# Side-chain swaps in a minibinder against a BON domain-containing protein

The target was a BON domain-containing protein from an Armatimonadota bacterium.

Target sequence: MSIVDASMTRDLRREIAKHPVDSSRLEVHVTHGVAYLRGRLDKLRGYHEDLDLGEELARIIKVLRNKPGIRDVVCEVELGGPTLRERLAAESGLRRRRQ

Starting minibinder: SRMSLSEYLRILRREARRIFRELGEGAAPVDAVDRIIERLREAIERLRRYGLDPSDPEFKRRFRDMLYIVLAEESSSSAFESYFEAGKRIKRLA

Here is the predicted structure of the unmutated complex.
Amino acid sequence: MSIVDASMTRDLRREIAKHPVDSSRLEVHVTHGVAYLRGRLDKLRGYHEDLDLGEELARIIKVLRNKPGIRDVVCEVELGGPTLRERLAAESGLRRRRQ
Amino acid sequence: SRMSLSEYLRILRREARRIFRELGEGAAPVDAVDRIIERLREAIERLRRYGLDPSDPEFKRRFRDMLYIVLAEESSSSAFESYFEAGKRIKRLA
């Protein structure tokens, strides 16, 4: 809404882009110093499935909470499930837990 | 009508935040996490009567992620790493 809020929103998006995640479906906006995260966070294409999105999001939240002017972070982000590659591997047996 | 999985998780997230704030910084992070999980079981049991299936693997995964994120949101900067490590143990529990 305000020029300050819009500038902070851009700063937060820039910060999030430094992390190894797909934030293309992530919604970010700042209102009165509160950062709202909504939408989805996904694994980057081509990354190994051992990336833990929950841990990455937690680290992102920590960094955002420490940004000047941010009073709080409210997170309603849904974390993506297996990628298409991971789903296809599971169907074909390329990736099997019991192995 | 039956609530969606996201609606159940929204209720549980609110409860987790409330419980964390009630416990404050007095308890050790591992103990605080255990107490939060224990009290959330009561809320889960209530939601079961409204259709929640707590054995659903999708619910279990999203519940653990939700709790982990609440710990990251609510913990103080000085306690964050302790809660972060305690949260990892949540993901390993059945």

All structures and binding outcomes described here were computed predictions, not measurements.

## Trial 1: Arg17→Val, Ile69→Asn, Glu73→Phe and Lys91→Leu

These swaps fell in the binder's first helix (Arg17), third helix (Ile69, Glu73) and a loop (Lys91). The starting design had no reliable placement on the target, so the old residues had no assignable partners. The variant ranked worse. Its placement was also uncertain, leaving no contacts to explain the result.

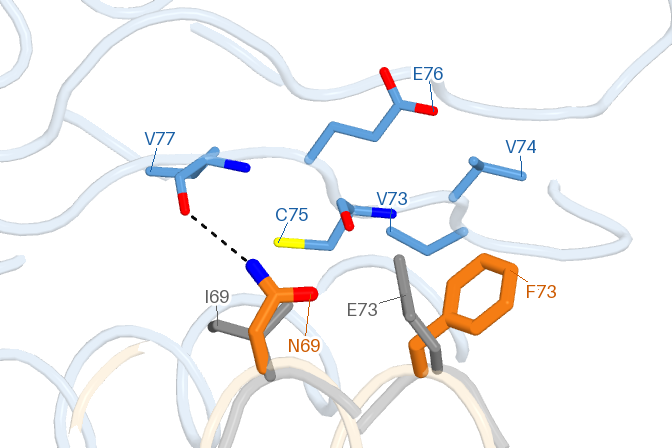
Glu73→Phe and Ile69→Asn near target residues Val73 to Val77, with the old binder laid onto the new pose; old side chains are gray, new ones orange and target residues blue. Only one of the repeated predictions is pictured each time, with dashes for its possible hydrogen bonds; the text counts only contacts that most of the models share.

## Trial 2: Glu74→Ile and Phe84→Pro

Binder Glu74 lay in the third helix and Phe84 in the fourth, neither with known partners. Together the swaps were predicted to be harmful, and the binder remained unplaced. Proline lacks a backbone amide hydrogen and may have disturbed the fourth helix.

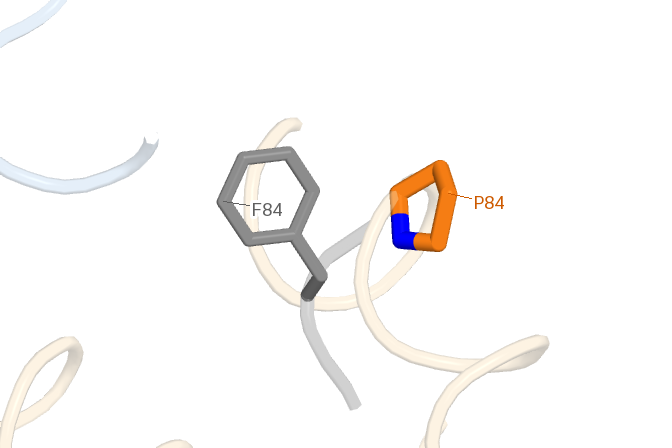
Phe84→Pro, with the old binder laid onto the new pose and no target residue close enough to be drawn.

## Trial 3: Arg13→Trp and Arg61→Gln

This pair removed positive charges from the binder's first and third helices, again at sites without established contacts. It underperformed in silico, and the starting design remained the running best. No dependable complex emerged to suggest why.

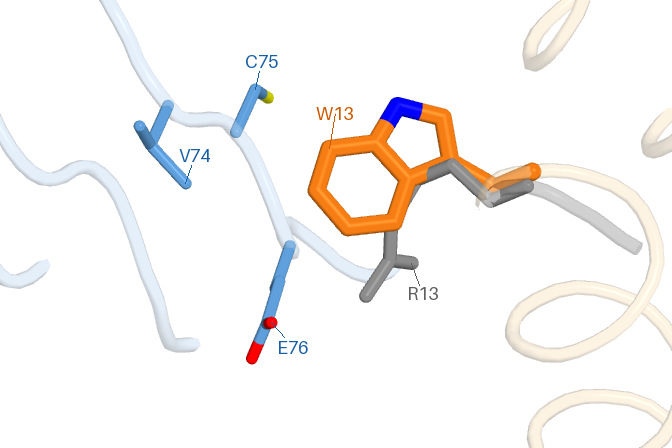
Arg13→Trp beside target Val74, Cys75 and Glu76.

## Trial 4: Ala27→Gly, Tyr68→Phe, Ser76→Pro and Glu81→Asp

Binder Ala27 and Ser76 sat in loops, Tyr68 in the third helix and Glu81 in the fourth, all without defined partners. The variant ranked better and became the running best, carrying all four swaps forward.

The binder now had a credible position against a target helix. Phe68 packed against target Gly54, Glu55 and Ala58, Asp81 formed a salt bridge with target Lys62, and Pro76 grazed target Arg65. Gly27 made no consistent contact. Glycine and alanine leave room on a helix surface for a flat ring, which plausibly suited Phe68, but no single swap could be credited.

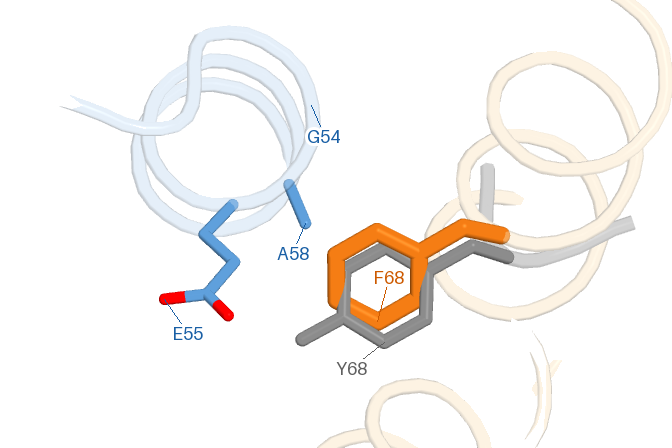
Tyr68→Phe beside target Gly54, Glu55 and Ala58.

## Trial 5: Ser6→Gly, Arg13→Asn, Asp65→Asn and Ser75→Leu

In the binder's first helix, Ser6 had no regular partner and Arg13 rested on target Glu76. Third-helix Asp65 touched target Leu79 and lay near the like-charged target Asp52, while the backbone of loop residue Ser75 hydrogen-bonded to target Arg65.

Predicted binding was far weaker, and the binder lost its defined position. Any relief from neutralizing Asp65 may have been outweighed by shortening Arg13, loosening the first helix with glycine or crowding the loop with leucine.

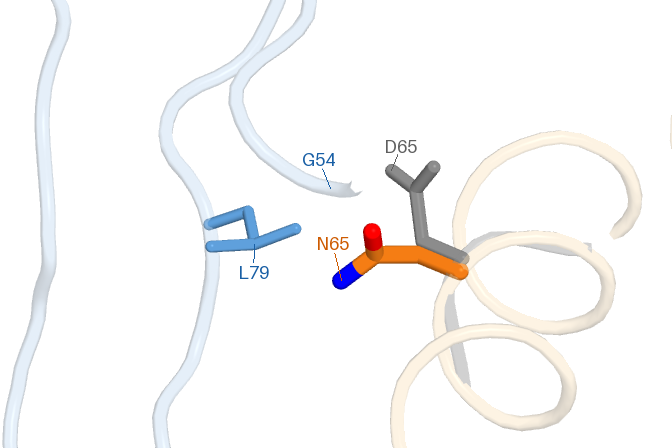
Asp65→Asn near target Gly54 and Leu79, with the variant laid onto the earlier design's pose.

## Trial 6: Arg13→Met and Phe80→Tyr

Binder Arg13 lay against target Glu76, and Phe80, in the fourth helix, packed against target Ala58 and Lys62. The pair was expected to reduce affinity sharply. No reliable complex remained. Methionine gave up a positive charge beside an acidic residue, and tyrosine added a hydroxyl to a largely nonpolar contact; either could have been responsible.

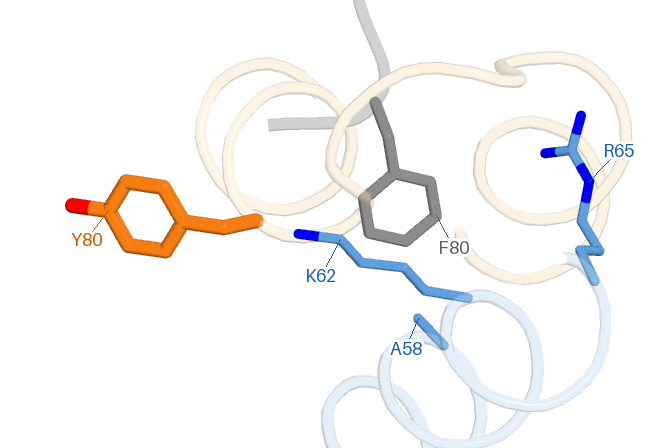
Phe80→Tyr near target Ala58, Lys62 and Arg65, with the variant laid onto the earlier design's pose.

## Trial 7: Asp65→Met and Ile69→Phe

Both swaps were in the binder's third helix, where Asp65 neighbored target Asp52 and Leu79, and Ile69 packed against target Leu57 and Cys75. The design ranked far worse and could not be placed with confidence. Phenylalanine may have been too bulky for the space that isoleucine filled, although the effect of Met65 could not be separated.

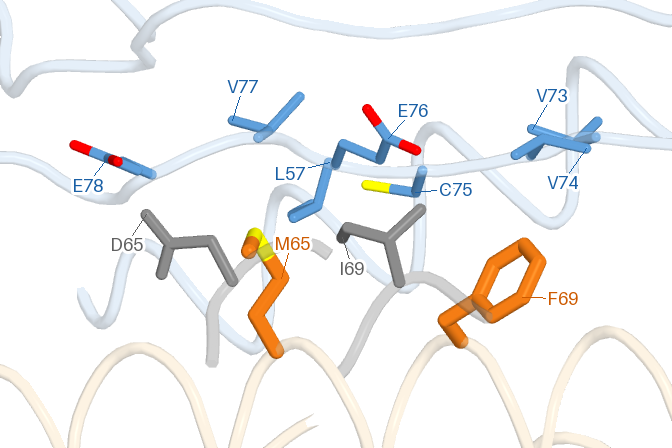
Ile69→Phe and Asp65→Met near target Leu57 and Val73 to Glu78.

## Trial 8: Arg17→Lys, Pro76→Val, Phe80→Leu and Asp81→Phe

Binder Arg17 hydrogen-bonded to the backbone of target Cys75, and Pro76 brushed target Arg65. Phe80 covered target Ala58 and Lys62, and Asp81 paired with that lysine's charge. The combination was predicted to be very harmful, and the binding arrangement became uncertain. Phenylalanine could not sustain the Asp81 salt bridge and leucine offered less surface than Phe80, so the loss may have centered on target Lys62.

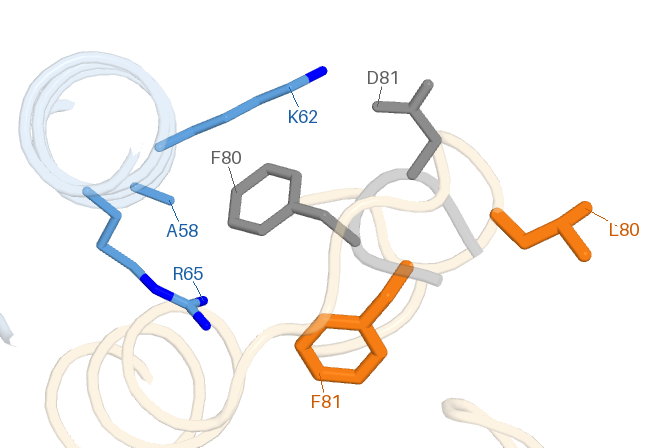
Phe80→Leu and Asp81→Phe near target Ala58, Lys62 and Arg65, with the variant laid onto the earlier design's pose.

## Trial 9: Ser6→Gly, Arg61→Tyr, Arg62→Met and Glu73→Tyr

Binder Ser6 had no steady partner. In the third helix, Arg61 touched target Pro82 and Arg62 formed a salt bridge with target Glu78. Glu73 lay against target Val74 and Cys75, hydrogen-bonding to the latter's backbone.

The variant underperformed badly in silico and had no trustworthy placement. Losing the Arg62 charge pair or forcing a large ring against the target strand could each have contributed.

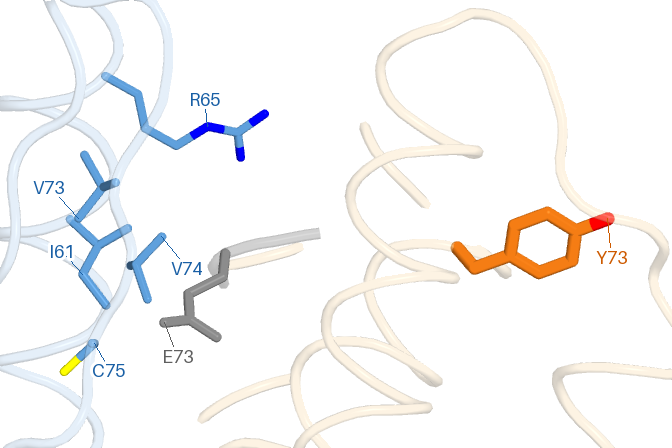
Glu73→Tyr near target Ile61, Arg65 and Val73 to Cys75, with the variant laid onto the earlier design's pose.

## Trial 10: Arg61→Ile and Glu73→Asp

These swaps shortened binder Arg61, which touched target Pro82, and Glu73, which reached target Val74 and Cys75. Predicted binding was much weaker, with no settled position for the binder. Aspartate kept the charge but had less reach and less nonpolar surface, perhaps too little to engage the strand. Ile61 may also have been at fault.

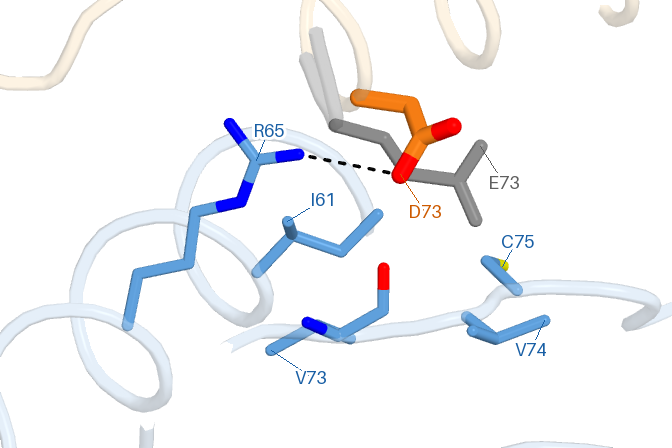
Glu73→Asp near target Ile61, Arg65 and Val73 to Cys75.

## Trial 11: Asp65→Pro, Phe68→Val, Phe80→Tyr and Lys91→Met

Binder Asp65 adjoined target Asp52 and Leu79, while Phe68 and Phe80 lay along the target helix on either side of Ala58. Lys91 formed a salt bridge with target Asp52. The design ranked far worse, and its contacts could no longer be assigned. A proline within a helix, two altered aromatic contacts and a lost charge pair were all plausible causes.

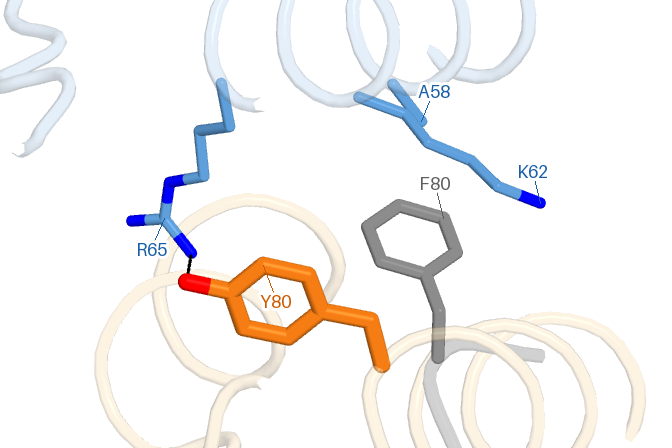
Phe80→Tyr beside target Ala58, Lys62 and Arg65.

## Trial 12: Phe80→Ala

This swap alone removed the binder ring that packed against target Ala58 and Lys62. It was expected to reduce affinity greatly, and the defined complex was lost. The effect belonged to position 80, where a methyl group probably could not cover the alanine and the lysine's hydrocarbon stem. The earlier leucine and tyrosine variants were consistent with a need for a large, wholly nonpolar ring, though both carried other swaps.

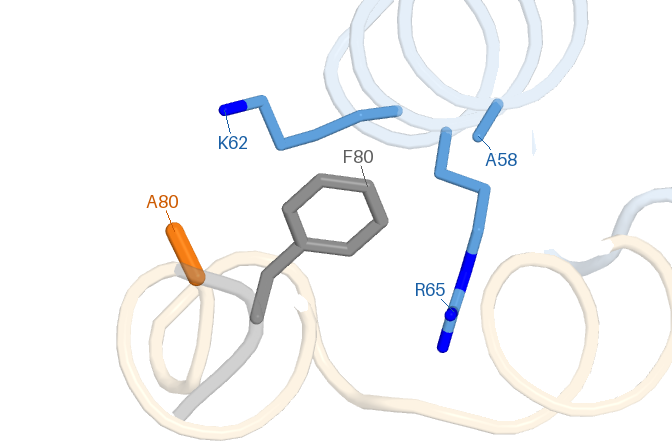
Phe80→Ala beside target Ala58, Lys62 and Arg65.

## Trial 13: Arg13→Ala and Phe68→Tyr

Binder Arg13 contacted target Glu76, and Phe68, here returned to its starting identity, lay over target Gly54, Glu55 and Ala58. The pair was predicted to be strongly harmful. As with the starting design, no reliable placement was found. This suggested that the tyrosine hydroxyl fitted poorly against the helix, but the loss of Arg13 remained an alternative explanation.

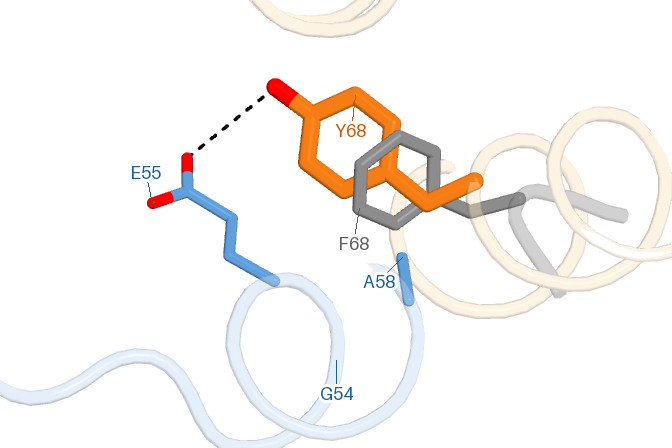
Phe68→Tyr beside target Gly54, Glu55 and Ala58.

## Trial 14: Glu73→Leu

Binder Glu73 had packed against target Val74 and Cys75 and hydrogen-bonded to the Cys75 backbone. The leucine variant outperformed the running best in silico and replaced it.

Leu73 packed against target Ile61, Val73 and Cys75, and its backbone hydrogen-bonded to target Arg65. Elsewhere, binder Arg13 gained a hydrogen bond to the target Cys75 backbone and Lys91 packed against target Asp52, while Ile69 lost touch with Cys75. The nonpolar patch between the target's helix and strand probably suited a medium-sized hydrocarbon better than a carboxylate. That reading also fitted the earlier variants with short, charged aspartate or bulky rings here, although none was tested alone.

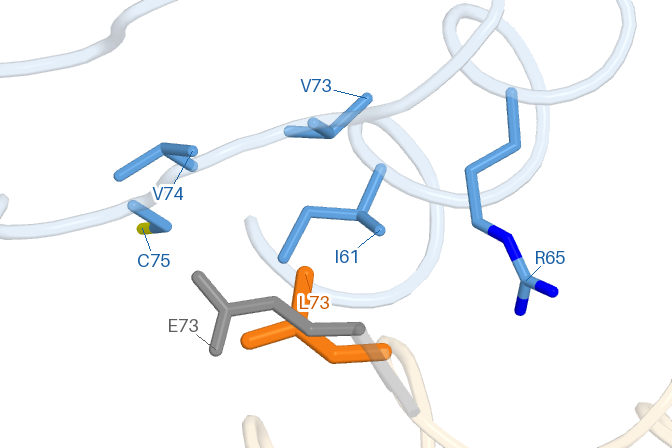
Glu73→Leu among target Ile61, Arg65 and Val73 to Cys75.

## Trial 15: Phe68→Leu and Leu73→Phe

These swaps exchanged the binder's ring over target Gly54, Glu55 and Ala58 with its leucine against target Ile61, Val73 and Cys75. Predicted binding was far weaker, and the binder could no longer be positioned reliably. Since the composition was unchanged, shape seemed to matter: position 68 may have needed a flat face, or position 73 may have lacked room for one.

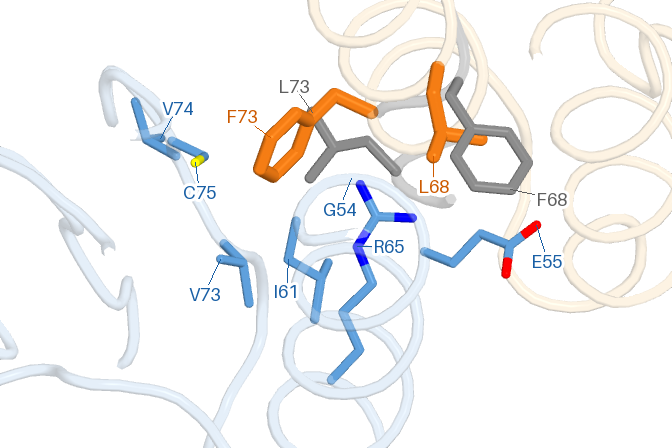
Leu73→Phe and Phe68→Leu near target Gly54, Glu55, Ile61, Arg65 and Val73 to Cys75.

## Trial 16: Gly26→Glu and Gly87→Leu

Binder Gly26, in the first helix, and Gly87, in the fourth, made no persistent contact with the target. The variant ranked far better, and both swaps passed into the running best.

Neither new side chain touched the target consistently. However, binder Arg64 gained salt bridges with target Asp52 and Glu55, while Lys91 lost its contacts with those residues. Glutamate and leucine favor helices more than glycine does, so the swaps may have steadied the binder's fold. The contacts alone did not explain the size of the gain or reveal which swap mattered.

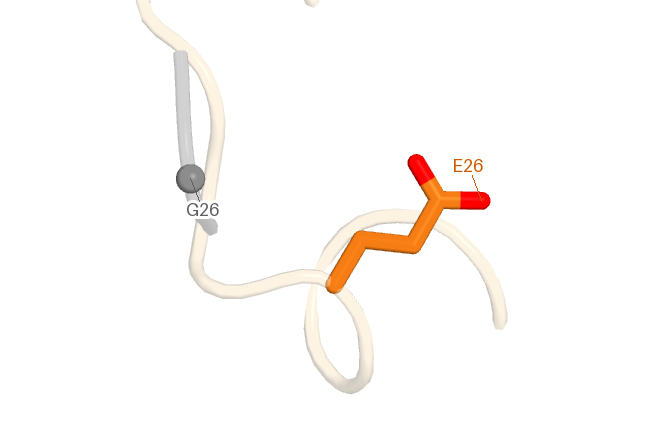
Gly26→Glu, with the old binder laid onto the new pose and no target residue close enough to be drawn.

## Trial 17: Phe68→Leu and Phe84→Asp

Binder Phe68 now packed against target Gly54 and Glu55, and Phe84 against target Glu55, Ala58 and Arg59. The double swap was predicted to be very harmful.

The binder shifted, with Leu68 touching only Gly54 and Asp84 finding no steady partner. Binder Ile69 gained contact with target Ala58 and Ile61, but Phe80 left Ala58, Asp81 lost its salt bridge with target Lys62, and Lys88 no longer packed against target Glu55. Removing both rings probably stripped away support along the target helix, and Asp84 may also have been repelled by Glu55.

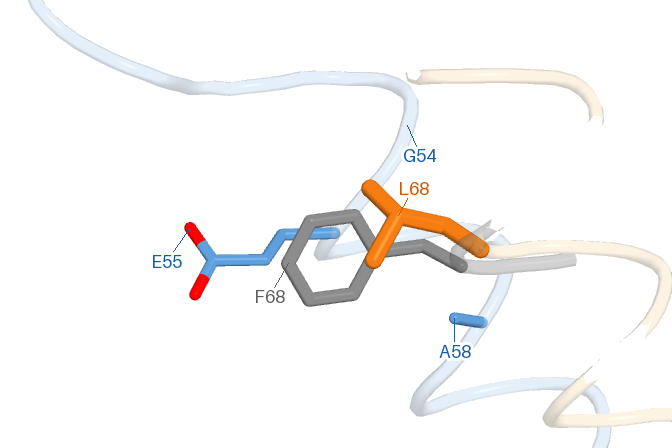
Phe68→Leu beside target Gly54, Glu55 and Ala58.

## The resulting design and what the target favored

The best design was that of trial 16, carrying Gly26→Glu, Ala27→Gly, Tyr68→Phe, Glu73→Leu, Ser76→Pro, Glu81→Asp and Gly87→Leu. It ranked far better than the start and had a confidently predicted interface.

Final sequence: SRMSLSEYLRILRREARRIFRELGEEGAPVDAVDRIIERLREAIERLRRYGLDPSDPEFKRRFRDMLFIVLALESPSSAFDSYFEALKRIKRLA

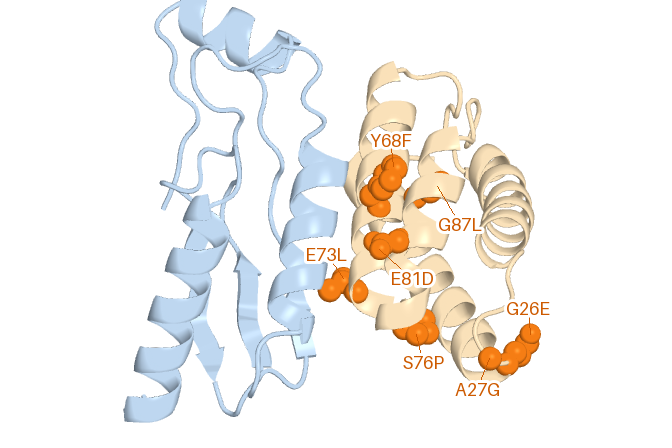
The whole final complex, with the target pale blue, the binder pale orange and side chains differing from the start as orange spheres.

The predictions favored phenylalanines at binder positions 68, 80 and 84, covering the target helix from Gly54 to Lys62. Beside them, aliphatic Ile69, Ala72 and Leu73 met target Leu57, Ala58, Ile61, Val73 and Cys75. Single swaps made the case clearest for Phe80 over alanine and Leu73 over glutamate.

Around this core, the favored design matched charges, pairing binder Arg64 with target Asp52 and Glu55, Lys88 with Glu55, and Asp81 with Lys62. Hydrogen bonds linked binder Arg13 to the target Cys75 backbone, Ser77 to target Asn66, and the backbone at binder positions 72, 73 and 75 to target Arg65. Binder Asp65 remained near the like-charged target Asp52, yet no variant replacing it ranked better.

Away from the interface, the predictions favored helix-forming residues over glycine at positions 26 and 87, taken together. They disfavored shrinking the phenylalanines or making them polar, placing rings at 69 or 73, and introducing proline into helices, although most of that evidence came from combined swaps.